# Interface Edits in a Helical Minibinder against a LytTR-Family Response Regulator

The target is a two-component transcriptional regulator of the LytTR family from Flavobacteriales.

Target sequence: MITAIALDDELPSLEIIEAFCANIETVDLKKTFLKTSEARYFLENNPVDLLFLDINMPATSGIDFYKTLPQETLVIFTTAYKEYAVESYEIGAFDYLLKPFSFQRFKMAIDRVAEQKRLLSAHDEGFIYFRVDYGLVKVVFSEILYIEGQDNYVKFYFENQKSLLVRITIKELLEKLPENSFCRIHRSSIVSLSKITSFRNKTVYIKDIALPVGNTYEEDFLKKL

Starting binder sequence: MTRAELLLAILEEYGLLEIEGFEDYIELLQDIIENSDLTDEQRELVIRYKDYIERQYERYKAQ

Backbone model:
Amino acid sequence: MITAIALDDELPSLEIIEAFCANIETVDLKKTFLKTSEARYFLENNPVDLLFLDINMPATSGIDFYKTLPQETLVIFTTAYKEYAVESYEIGAFDYLLKPFSFQRFKMAIDRVAEQKRLLSAHDEGFIYFRVDYGLVKVVFSEILYIEGQDNYVKFYFENQKSLLVRITIKELLEKLPENSFCRIHRSSIVSLSKITSFRNKTVYIKDIALPVGNTYEEDFLKKL
Amino acid sequence: MTRAELLLAILEEYGLLEIEGFEDYIELLQDIIENSDLTDEQRELVIRYKDYIERQYERYKAQ
Repeated sequence: MITAIALDDELPSLEIIEAFCANIETVDLKKTFLKTSEARYFLENNPVDLLFLDINMPATSGIDFYKTLPQETLVIFTTAYKEYAVESYEIGAFDYLLKPFSFQRFKMAIDRVAEQKRLLSAHDEGFIYFRVDYGLVKVVFSEILYIEGQDNYVKFYFENQKSLLVRITIKELLEKLPENSFCRIHRSSIVSLSKITSFRNKTVYIKDIALPVGNTYEEDFLKKL
Repeated sequence: MTRAELLLAILEEYGLLEIEGFEDYIELLQDIIENSDLTDEQRELVIRYKDYIERQYERYKAQ
């Protein structure tokens, strides 16, 4: 869930952002602000992931406001001026929306924020515990190369440690793995997307290990590459 | 239903969510105001939104 606020000196700008956010399940628009002072006061006590920020405001430009923000706050600028869309890379903004923006373009910008947040969260939460024989075993996601399963068991293959056998089905395991980091490529195989070295002729390679991609899994796998 | 939600529903019904050009956008908003079966509240909301879009167009042209 992306937490967000919006700052724009014109109410209709805020209303369209509010309406668009209400139709996107991955974003929680906490509050909208017409005045920079109120947005700043809120941010001092309520950190958020994302700020929608108008560039042209009477008292303080959106660019000047941006420079006062913590680095971890992502900013999507909004404006009617074409020249700022060209300059967005130079000012370090996450994205830039030229007014009037379509819902599809707005959603694409949000989806990119969600992807960046998911990648950071996977790094921060990077493990899960499984129950095996005499206790719990910590499995660190970044250490997994691939997973092979049969019936009620899966076997984790790691880069730098011995394999691990866990009693869980592939279906149940997929619900516990980071969706953007792992992909099922076969009825019996899951791969870590970041560990793939190459893909050719319906075969995934992780270093010297060759894993076939099943016909029914290929379409979804290719969307994730 | 909030005013923002009502505005979005109108824009979606008349296909404006996919329009990114100012002139087409303004033309469609005017057509909605003149020719659609809107309540007084809905019509006022679209009129206010059209005024806002026209102000953004003036900024866009001023470059």

Every structure and every binding effect described here is a computational prediction; none has been measured in the laboratory.

## Helix 2 and the C-terminal half of helix 3

The binder bearing p.Tyr25Leu in helix 2 and p.Tyr60Trp in helix 3 is predicted to outperform the running best, here the starting design, by a wide margin, and both edits are carried forward. Old and new side chains meet the same target residues: position 25 packs against Pro100 and position 60 against Lys82. Tryptophan offers the lysine a larger aromatic surface, which may help, although the two edits are not separated. Elsewhere, binder Glu18 gains packing on target Gln104 and a hydrogen bond to its backbone, and binder Glu20 gains packing on target Phe101.

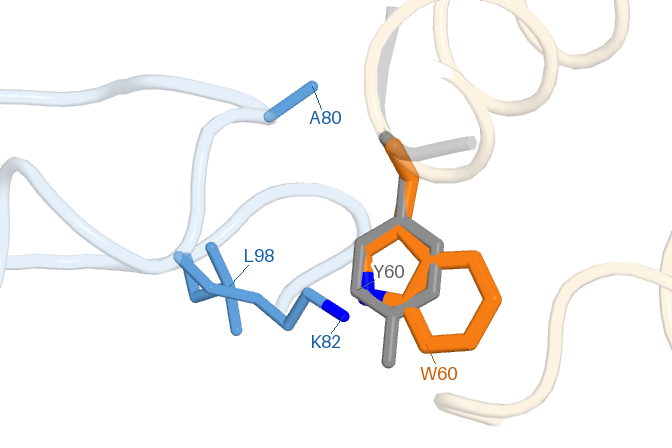
Close-up of p.Tyr60Trp with target residues Ala80, Lys82 and Leu98; the old side chain is gray, the new one orange and the target blue. The close-ups each come from a single predicted structure, whose polar contacts are dashed; the description keeps to bonds found in a majority of the models.

p.Arg48Asn and p.Arg59Gly, both in helix 3, when placed in the running best, are predicted to shift binding to the target strongly in the unfavorable direction, and neither is kept. In the running best, binder Arg48 forms a salt bridge with target Glu15. Binder Arg59 forms another with target Glu10 and packs on Tyr81, though its charge also lies near the like charge of Lys99. The edited mutant has no reliable modelled placement, so its new contacts cannot be read. Both replacements are uncharged, and the loss of two salt bridges is a plausible cause.

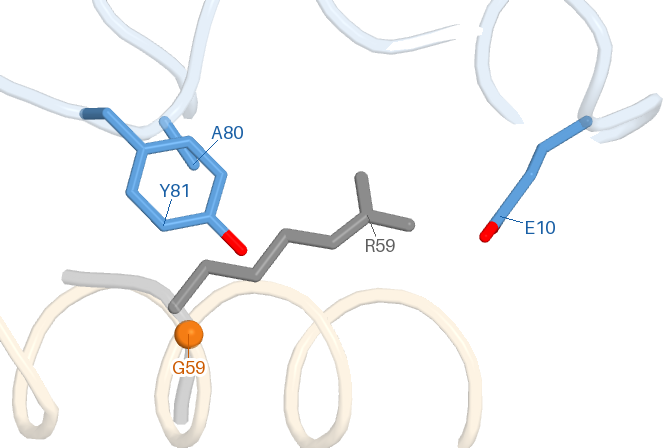
Close-up of p.Arg59Gly with target residues Glu10, Ala80 and Tyr81.

The combined p.Glu20Asp, p.Leu25Tyr, p.Arg55Phe and p.Gln63Met change is predicted to hurt binding badly, and the running best is unchanged. There, binder Glu20 hydrogen-bonds to target Ser102 and packs on Phe101, Leu25 packs on Pro100, and Arg55 forms a salt bridge with Glu10. Binder Gln63 hydrogen-bonds to the backbone of target Ala80, Lys82 and Glu83. The model again gives no trustworthy pose for the mutant. Phenylalanine cannot replace the charge of Arg55, which may contribute, but four edits arrive together and none can be blamed alone.

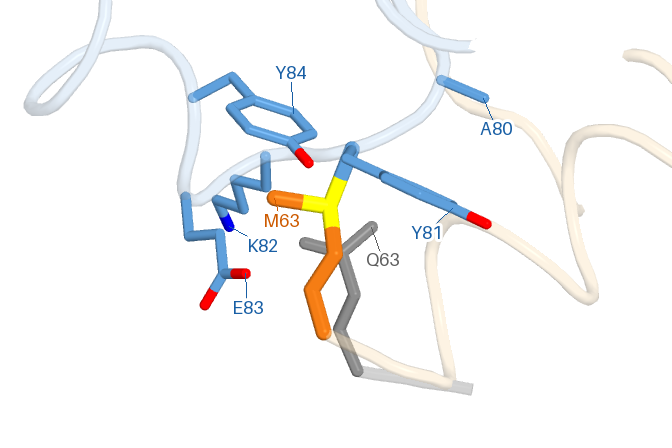
Close-up of p.Gln63Met with target residues Ala80, Tyr81, Lys82, Glu83 and Tyr84.

Together, p.Glu18Asn, p.Tyr52Val, p.Arg59Glu and p.Gln63Leu make predicted binding clearly weaker, and all four are dropped. Asn18 only grazes target Gln104. Val52 packs on target Pro12 and Ile16, but the contacts of Tyr52 with Glu10 and Ser13 disappear. Leu63 still packs on Tyr81 and Lys82, without the backbone hydrogen bonds of Gln63. Glu59 exchanges a salt bridge with target Glu10 for a slight touch on Ala80; its reversed charge probably disfavors that acidic neighbor. The binder also shifts on the target: Leu7 and Leu8 gain contacts in helix 1, while the backbone hydrogen bond between binder Leu17 and target Phe103 is lost.

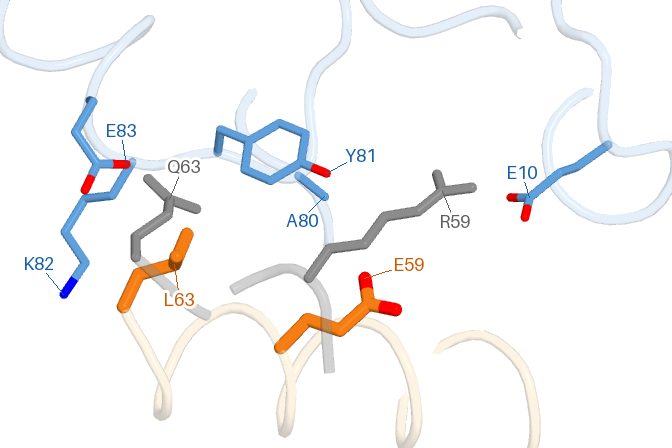
Close-up of p.Gln63Leu and p.Arg59Glu with target residues Glu10, Ala80, Tyr81, Lys82 and Glu83.

## Helix 1, the first loop and the middle of helix 3

The variant with p.Ala4Ser, p.Leu7Phe and p.Leu8Gln in helix 1 and p.Tyr49Asp in helix 3 is likely, by prediction, to bind the target far less avidly than the running best, which stays in place. In that design, binder Ala4 packs on target Glu15, Glu18 and Ala19, Leu7 on Ile16, Leu8 on Ala19 and Phe20, and Tyr49 on Ile16. No dependable pose emerges for the mutant. A likely factor is the placing of polar Gln8 and charged Asp49 where the target offers nonpolar side chains.

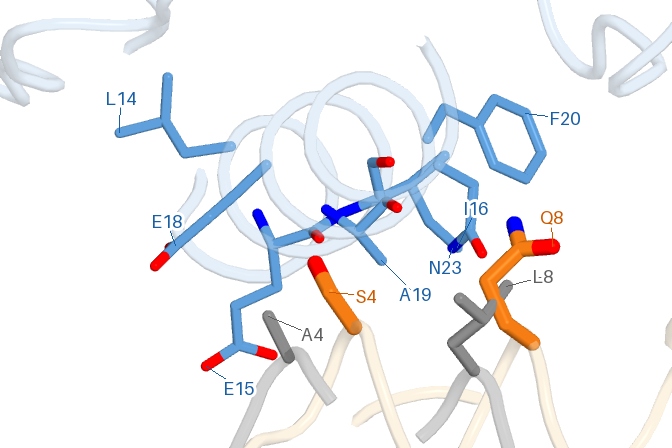
Close-up of p.Ala4Ser and p.Leu8Gln, the variant laid onto the earlier design's pose, with target residues Leu14, Glu15, Ile16, Glu18, Ala19, Phe20 and Asn23.

The binder bearing p.Glu20Asp and p.Tyr49Phe is predicted to underperform the running best by a wide margin, and neither edit is retained. Before the change, binder Glu20 hydrogen-bonds to the side chain and backbone of target Ser102 and packs on Phe101 and Ser102, while Tyr49 packs only on Ile16. The mutant's pose is too uncertain to interpret. Aspartate keeps the negative charge of glutamate on a shorter side chain, so it may not reach Ser102 as well. The contacts give no clear reason for phenylalanine to fail at position 49.

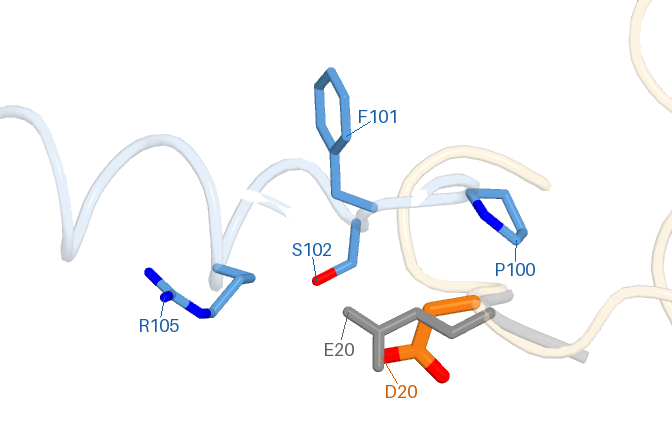
Close-up of p.Glu20Asp with target residues Pro100, Phe101, Ser102 and Arg105.

p.Glu20Asp and p.Arg59Lys, when placed in the running best, are predicted to shift binding to the target unfavorably, by a plain but not extreme amount, and the design is not adopted. This time the contacts can be compared. Asp20 merely brushes target Pro100 and Ser102, without the hydrogen bonds of Glu20. Lys59 retains the salt bridge with target Glu10 and packs on Ala80 and Tyr81. Binder Leu17 also loses its packing on target Phe20. The shorter acid is therefore the likelier weak point, although this pair does not isolate it.

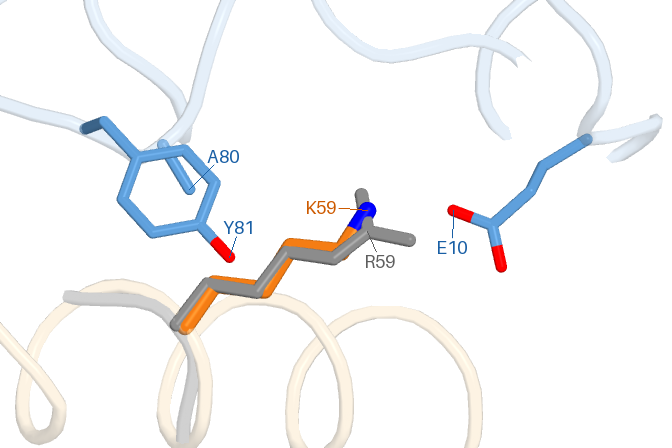
Close-up of p.Arg59Lys with target residues Glu10, Ala80 and Tyr81.

The joint p.Leu17Ile, p.Glu18Met, p.Glu20Asp and p.Tyr49Phe change is predicted to hurt binding severely, leaving the running best as it was. In that design, binder Leu17 packs on target Phe20 and shares a backbone-to-backbone hydrogen bond with Phe103. The side chain of Glu18 hydrogen-bonds to the backbone of Gln104, beside the contacts of Glu20 with Ser102. The mutant cannot be placed with confidence. Methionine lacks the carboxylate that Glu18 uses, which may add to the loss, but the effects of the four edits remain entangled.

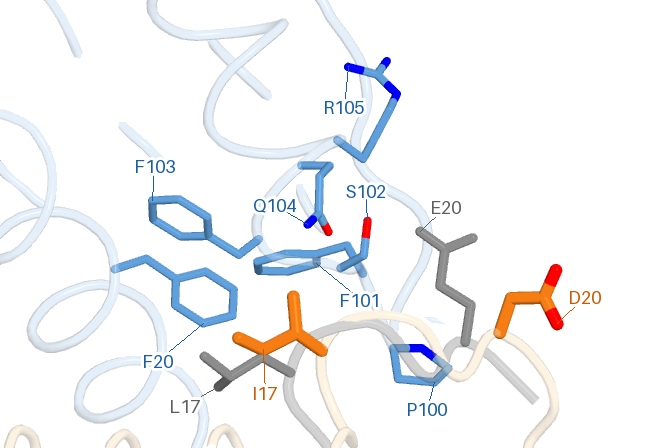
Close-up of p.Leu17Ile and p.Glu20Asp with target residues Phe20, Pro100, Phe101, Ser102, Phe103, Gln104 and Arg105.

## Basic residues, the helix 2 contact and the C-terminus

p.Arg48Asn with p.Arg59Trp makes predicted binding much weaker, and both edits are set aside. The starting contacts are the two salt bridges of helix 3: binder Arg48 with target Glu15, and binder Arg59 with target Glu10. The model offers no firm position for the edited binder. Tryptophan could supply a large aromatic surface near target Tyr81, but it carries no positive charge for Glu10, and this is a reasonable, unproven explanation.

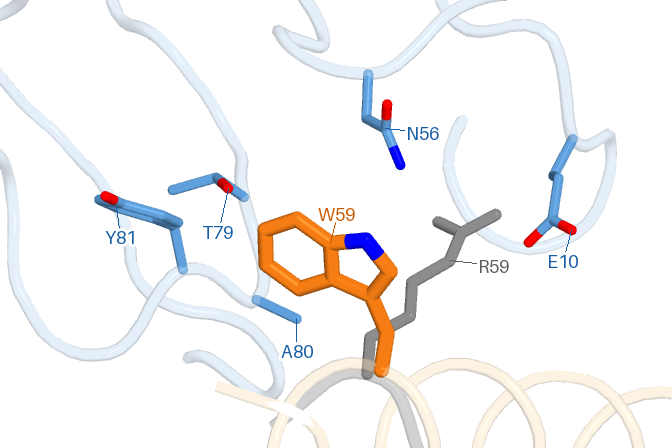
Close-up of p.Arg59Trp with target residues Glu10, Asn56, Thr79, Ala80 and Tyr81.

The variant with p.Leu7Lys in helix 1 and p.Phe22Glu in helix 2 is likely, by prediction, to bind the target far less avidly than the running best, so the earlier side chains remain. Binder Leu7 packs on target Ile16, and Phe22 packs on Lys99 and Pro100. No confident arrangement is found after the edits. Both replace a nonpolar side chain with a charged one, probably at a cost in packing. The nearby Lys99 does not evidently rescue Glu22, despite its opposite charge.

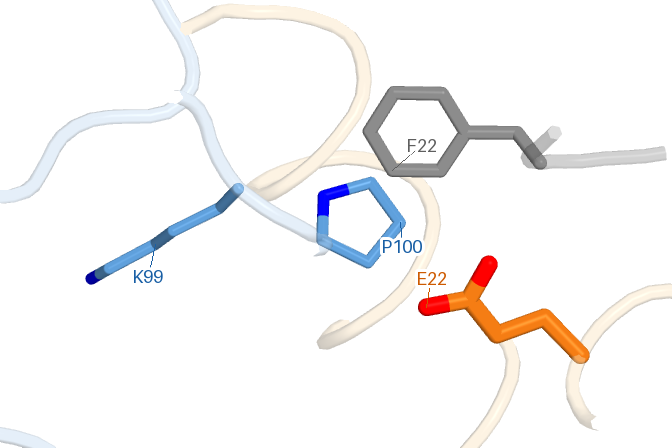
Close-up of p.Phe22Glu, the variant laid onto the earlier design's pose, with target residues Lys99 and Pro100.

The binder bearing p.Ala4Glu, p.Leu7Tyr, p.Arg59Ala and p.Gln63Arg is predicted to underperform the running best by a large amount, and none of the four is carried on. Binder Ala4 lies against target Glu15 and Glu18, Leu7 against Ile16, Arg59 near Glu10 and Tyr81, and Gln63 along Ala80 to Glu83. The mutant's own contacts are unresolved. Glu4 brings a negative charge toward two target glutamates, so repulsion is a plausible contributor.

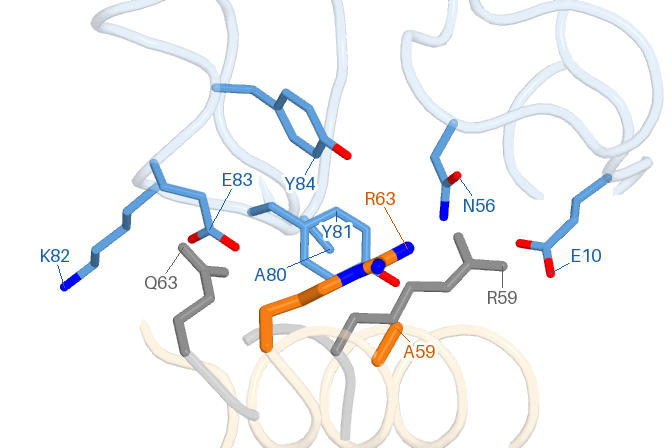
Close-up of p.Gln63Arg and p.Arg59Ala with target residues Glu10, Asn56, Ala80, Tyr81, Lys82, Glu83 and Tyr84.

p.Glu20Asp and p.Leu25Tyr, when placed in the running best, are predicted to shift binding to the target strongly and unfavorably, and the running best persists. The second edit restores the tyrosine of the starting design, which packed on the same target residue, Pro100, as Leu25 does. Contacts alone therefore do not explain a penalty there. At position 20, the shorter acid may again serve Ser102 poorly, but the mutant has no reliable pose in which to check this.

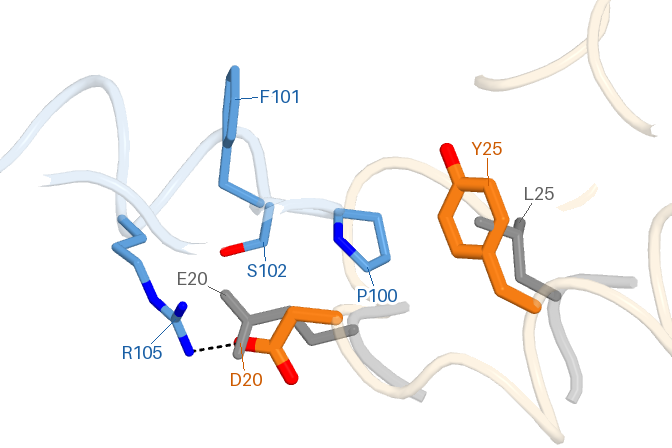
Close-up of p.Glu20Asp and p.Leu25Tyr with target residues Pro100, Phe101, Ser102 and Arg105.

## The first loop and its neighbors

The paired p.Leu17Met and p.Arg59Lys change is predicted to help binding by a clear margin, and both edits enter the running best. Met17 keeps the packing on target Phe20 and the backbone hydrogen bond with Phe103, and adds packing on Phe103. Lys59 packs on target Ala80 and Tyr81, though its salt bridge with Glu10 is absent from this model. Binder Glu12 gains a hydrogen bond to target Asn23. Methionine's flexible, nonpolar side chain probably suits the two phenylalanines, but the gain belongs to the pair.

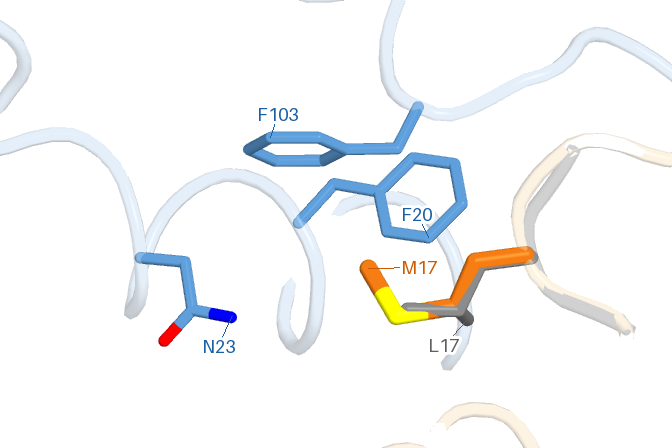
Close-up of p.Leu17Met with target residues Phe20, Asn23 and Phe103.

p.Glu18Asp with p.Phe22Leu makes predicted binding much weaker, and neither is kept. Binder Glu18 packs on target Ser102 and Gln104 and hydrogen-bonds to the backbone of Gln104; Asp18 holds no steady contact, perhaps because it is shorter. Leu22 still packs on Pro100 but loses Lys99. Binder Tyr52 and Gln56 gain contacts with Ile16 and Pro100, while Ala4, Glu12 and Met17 lose theirs with Glu15, Asn23 and Phe20.

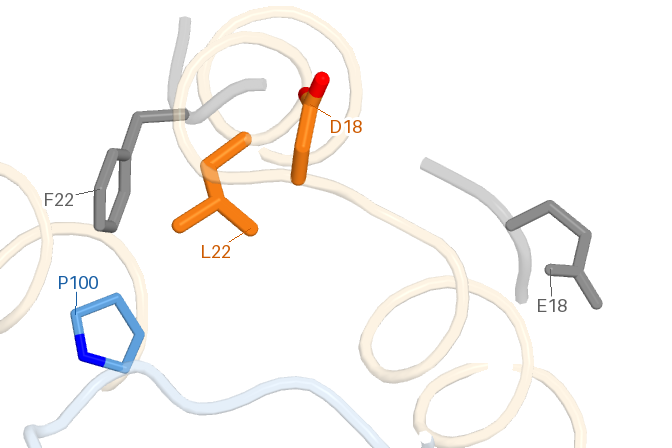
Close-up of p.Glu18Asp and p.Phe22Leu, the old binder laid onto the new pose, with target residue Pro100.

The variant with p.Glu18Asn in the loop and p.Arg48Ser, p.Tyr49Gln and p.Ile53Gln in helix 3 is likely, by prediction, to bind the target clearly more avidly than the running best, and all four edits are carried forward. The side chain of Asn18 hydrogen-bonds to the backbone of target Phe103 and Gln104. Gln49 hydrogen-bonds to the backbone of Pro12 and packs on Pro12 and Ile16, where Tyr49 had only grazed Ile16. Positions 48 and 53 touch the target lightly before and after. The new polar contacts may explain the gain, though some others vanish, including that of Glu12 with Asn23.

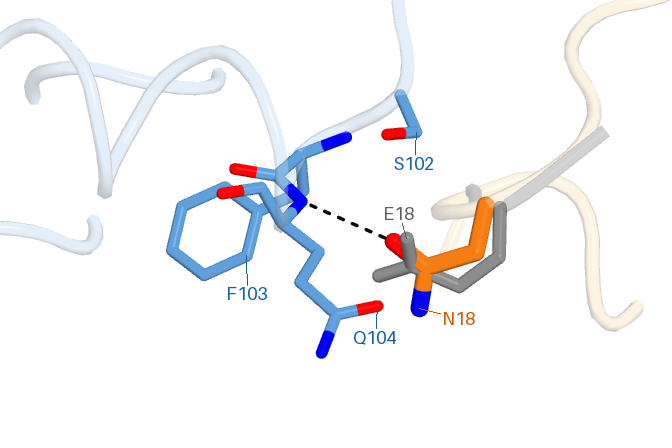
Close-up of p.Glu18Asn with target residues Ser102, Phe103 and Gln104.

The binder bearing p.Arg3Gln, p.Leu8Thr, p.Glu20Gln and p.Tyr52Phe is predicted to underperform the running best by a wide margin, and its edits are discarded. Binder Arg3 forms a salt bridge with target Glu15, Leu8 packs on Ala19 and Asn23, and Glu20 hydrogen-bonds to Ser102. Tyr52 packs on Glu10, Pro12, Ser13 and Ile16 and hydrogen-bonds to Ser13 and Lys99. The mutant has no settled pose. Gln3 lacks the charge and Phe52 the hydroxyl of the original residue, a likely but unseparated cost.

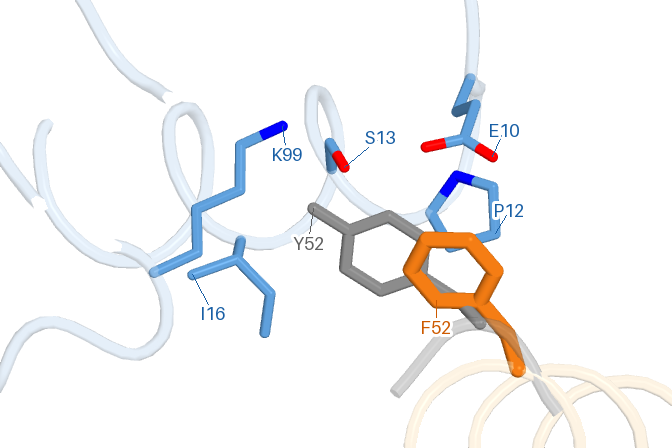
Close-up of p.Tyr52Phe with target residues Glu10, Pro12, Ser13, Ile16 and Lys99.

## The assembled interface

The overall best design is the running best that carries p.Leu17Met, p.Glu18Asn, p.Tyr25Leu, p.Arg48Ser, p.Tyr49Gln, p.Ile53Gln, p.Arg59Lys and p.Tyr60Trp. It is predicted to bind far better than the starting design.

Final binder sequence: MTRAELLLAILEEYGLMNIEGFEDLIELLQDIIENSDLTDEQRELVISQKDYQERQYEKWKAQ

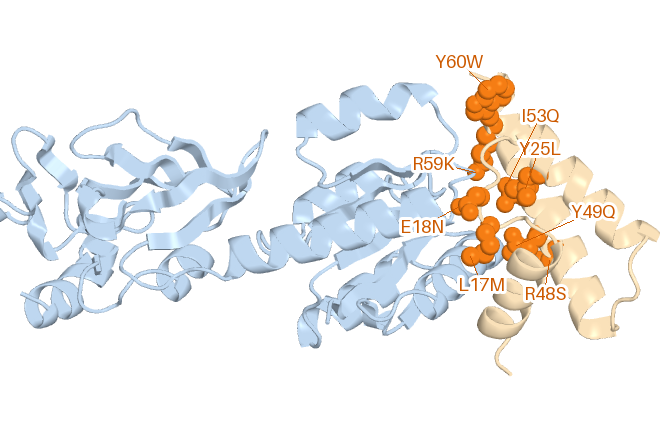
The whole final complex, with the target pale blue, the binder pale orange and the side chains that differ from the start shown as orange spheres.

## What this target wants from a binder

The predictions favor a helix 1 that is small or nonpolar where it meets target residues Glu15 to Asn23: alanine at position 4 and leucine at 7 and 8, with Arg3 facing Glu15. Every replacement tried at these positions falls in a weaker combination, so the preference is consistent but not isolated.

In the loop, Met17 suits Phe20 and Phe103, and Glu20 suits Ser102. Aspartate at position 20 appears only in weaker mutants, as does the single glutamine, always beside other edits. Position 18 depends on its surroundings: asparagine occurs in one weaker and one stronger combination, and does best when it reaches the backbone of Phe103 and Gln104. In helix 2, nonpolar Phe22 and Leu25 suit the surface around Pro100.

Helix 3 and the C-terminus call for more polar chemistry. Gln49 and Tyr52 serve the region from Glu10 to Ile16, and Arg55 and a basic residue at position 59 face Glu10. Lysine at 59 occurs in both a weaker and a stronger pair, whereas glycine, alanine, tryptophan and glutamate occur only in weaker mutants. Trp60 suits Lys82, and Gln63 is best left in place beside Tyr81 and Lys82. The predictions advise against added negative charge near Glu10, Glu15 and Glu18, charged residues in the nonpolar patches, and a shortened acid at position 20.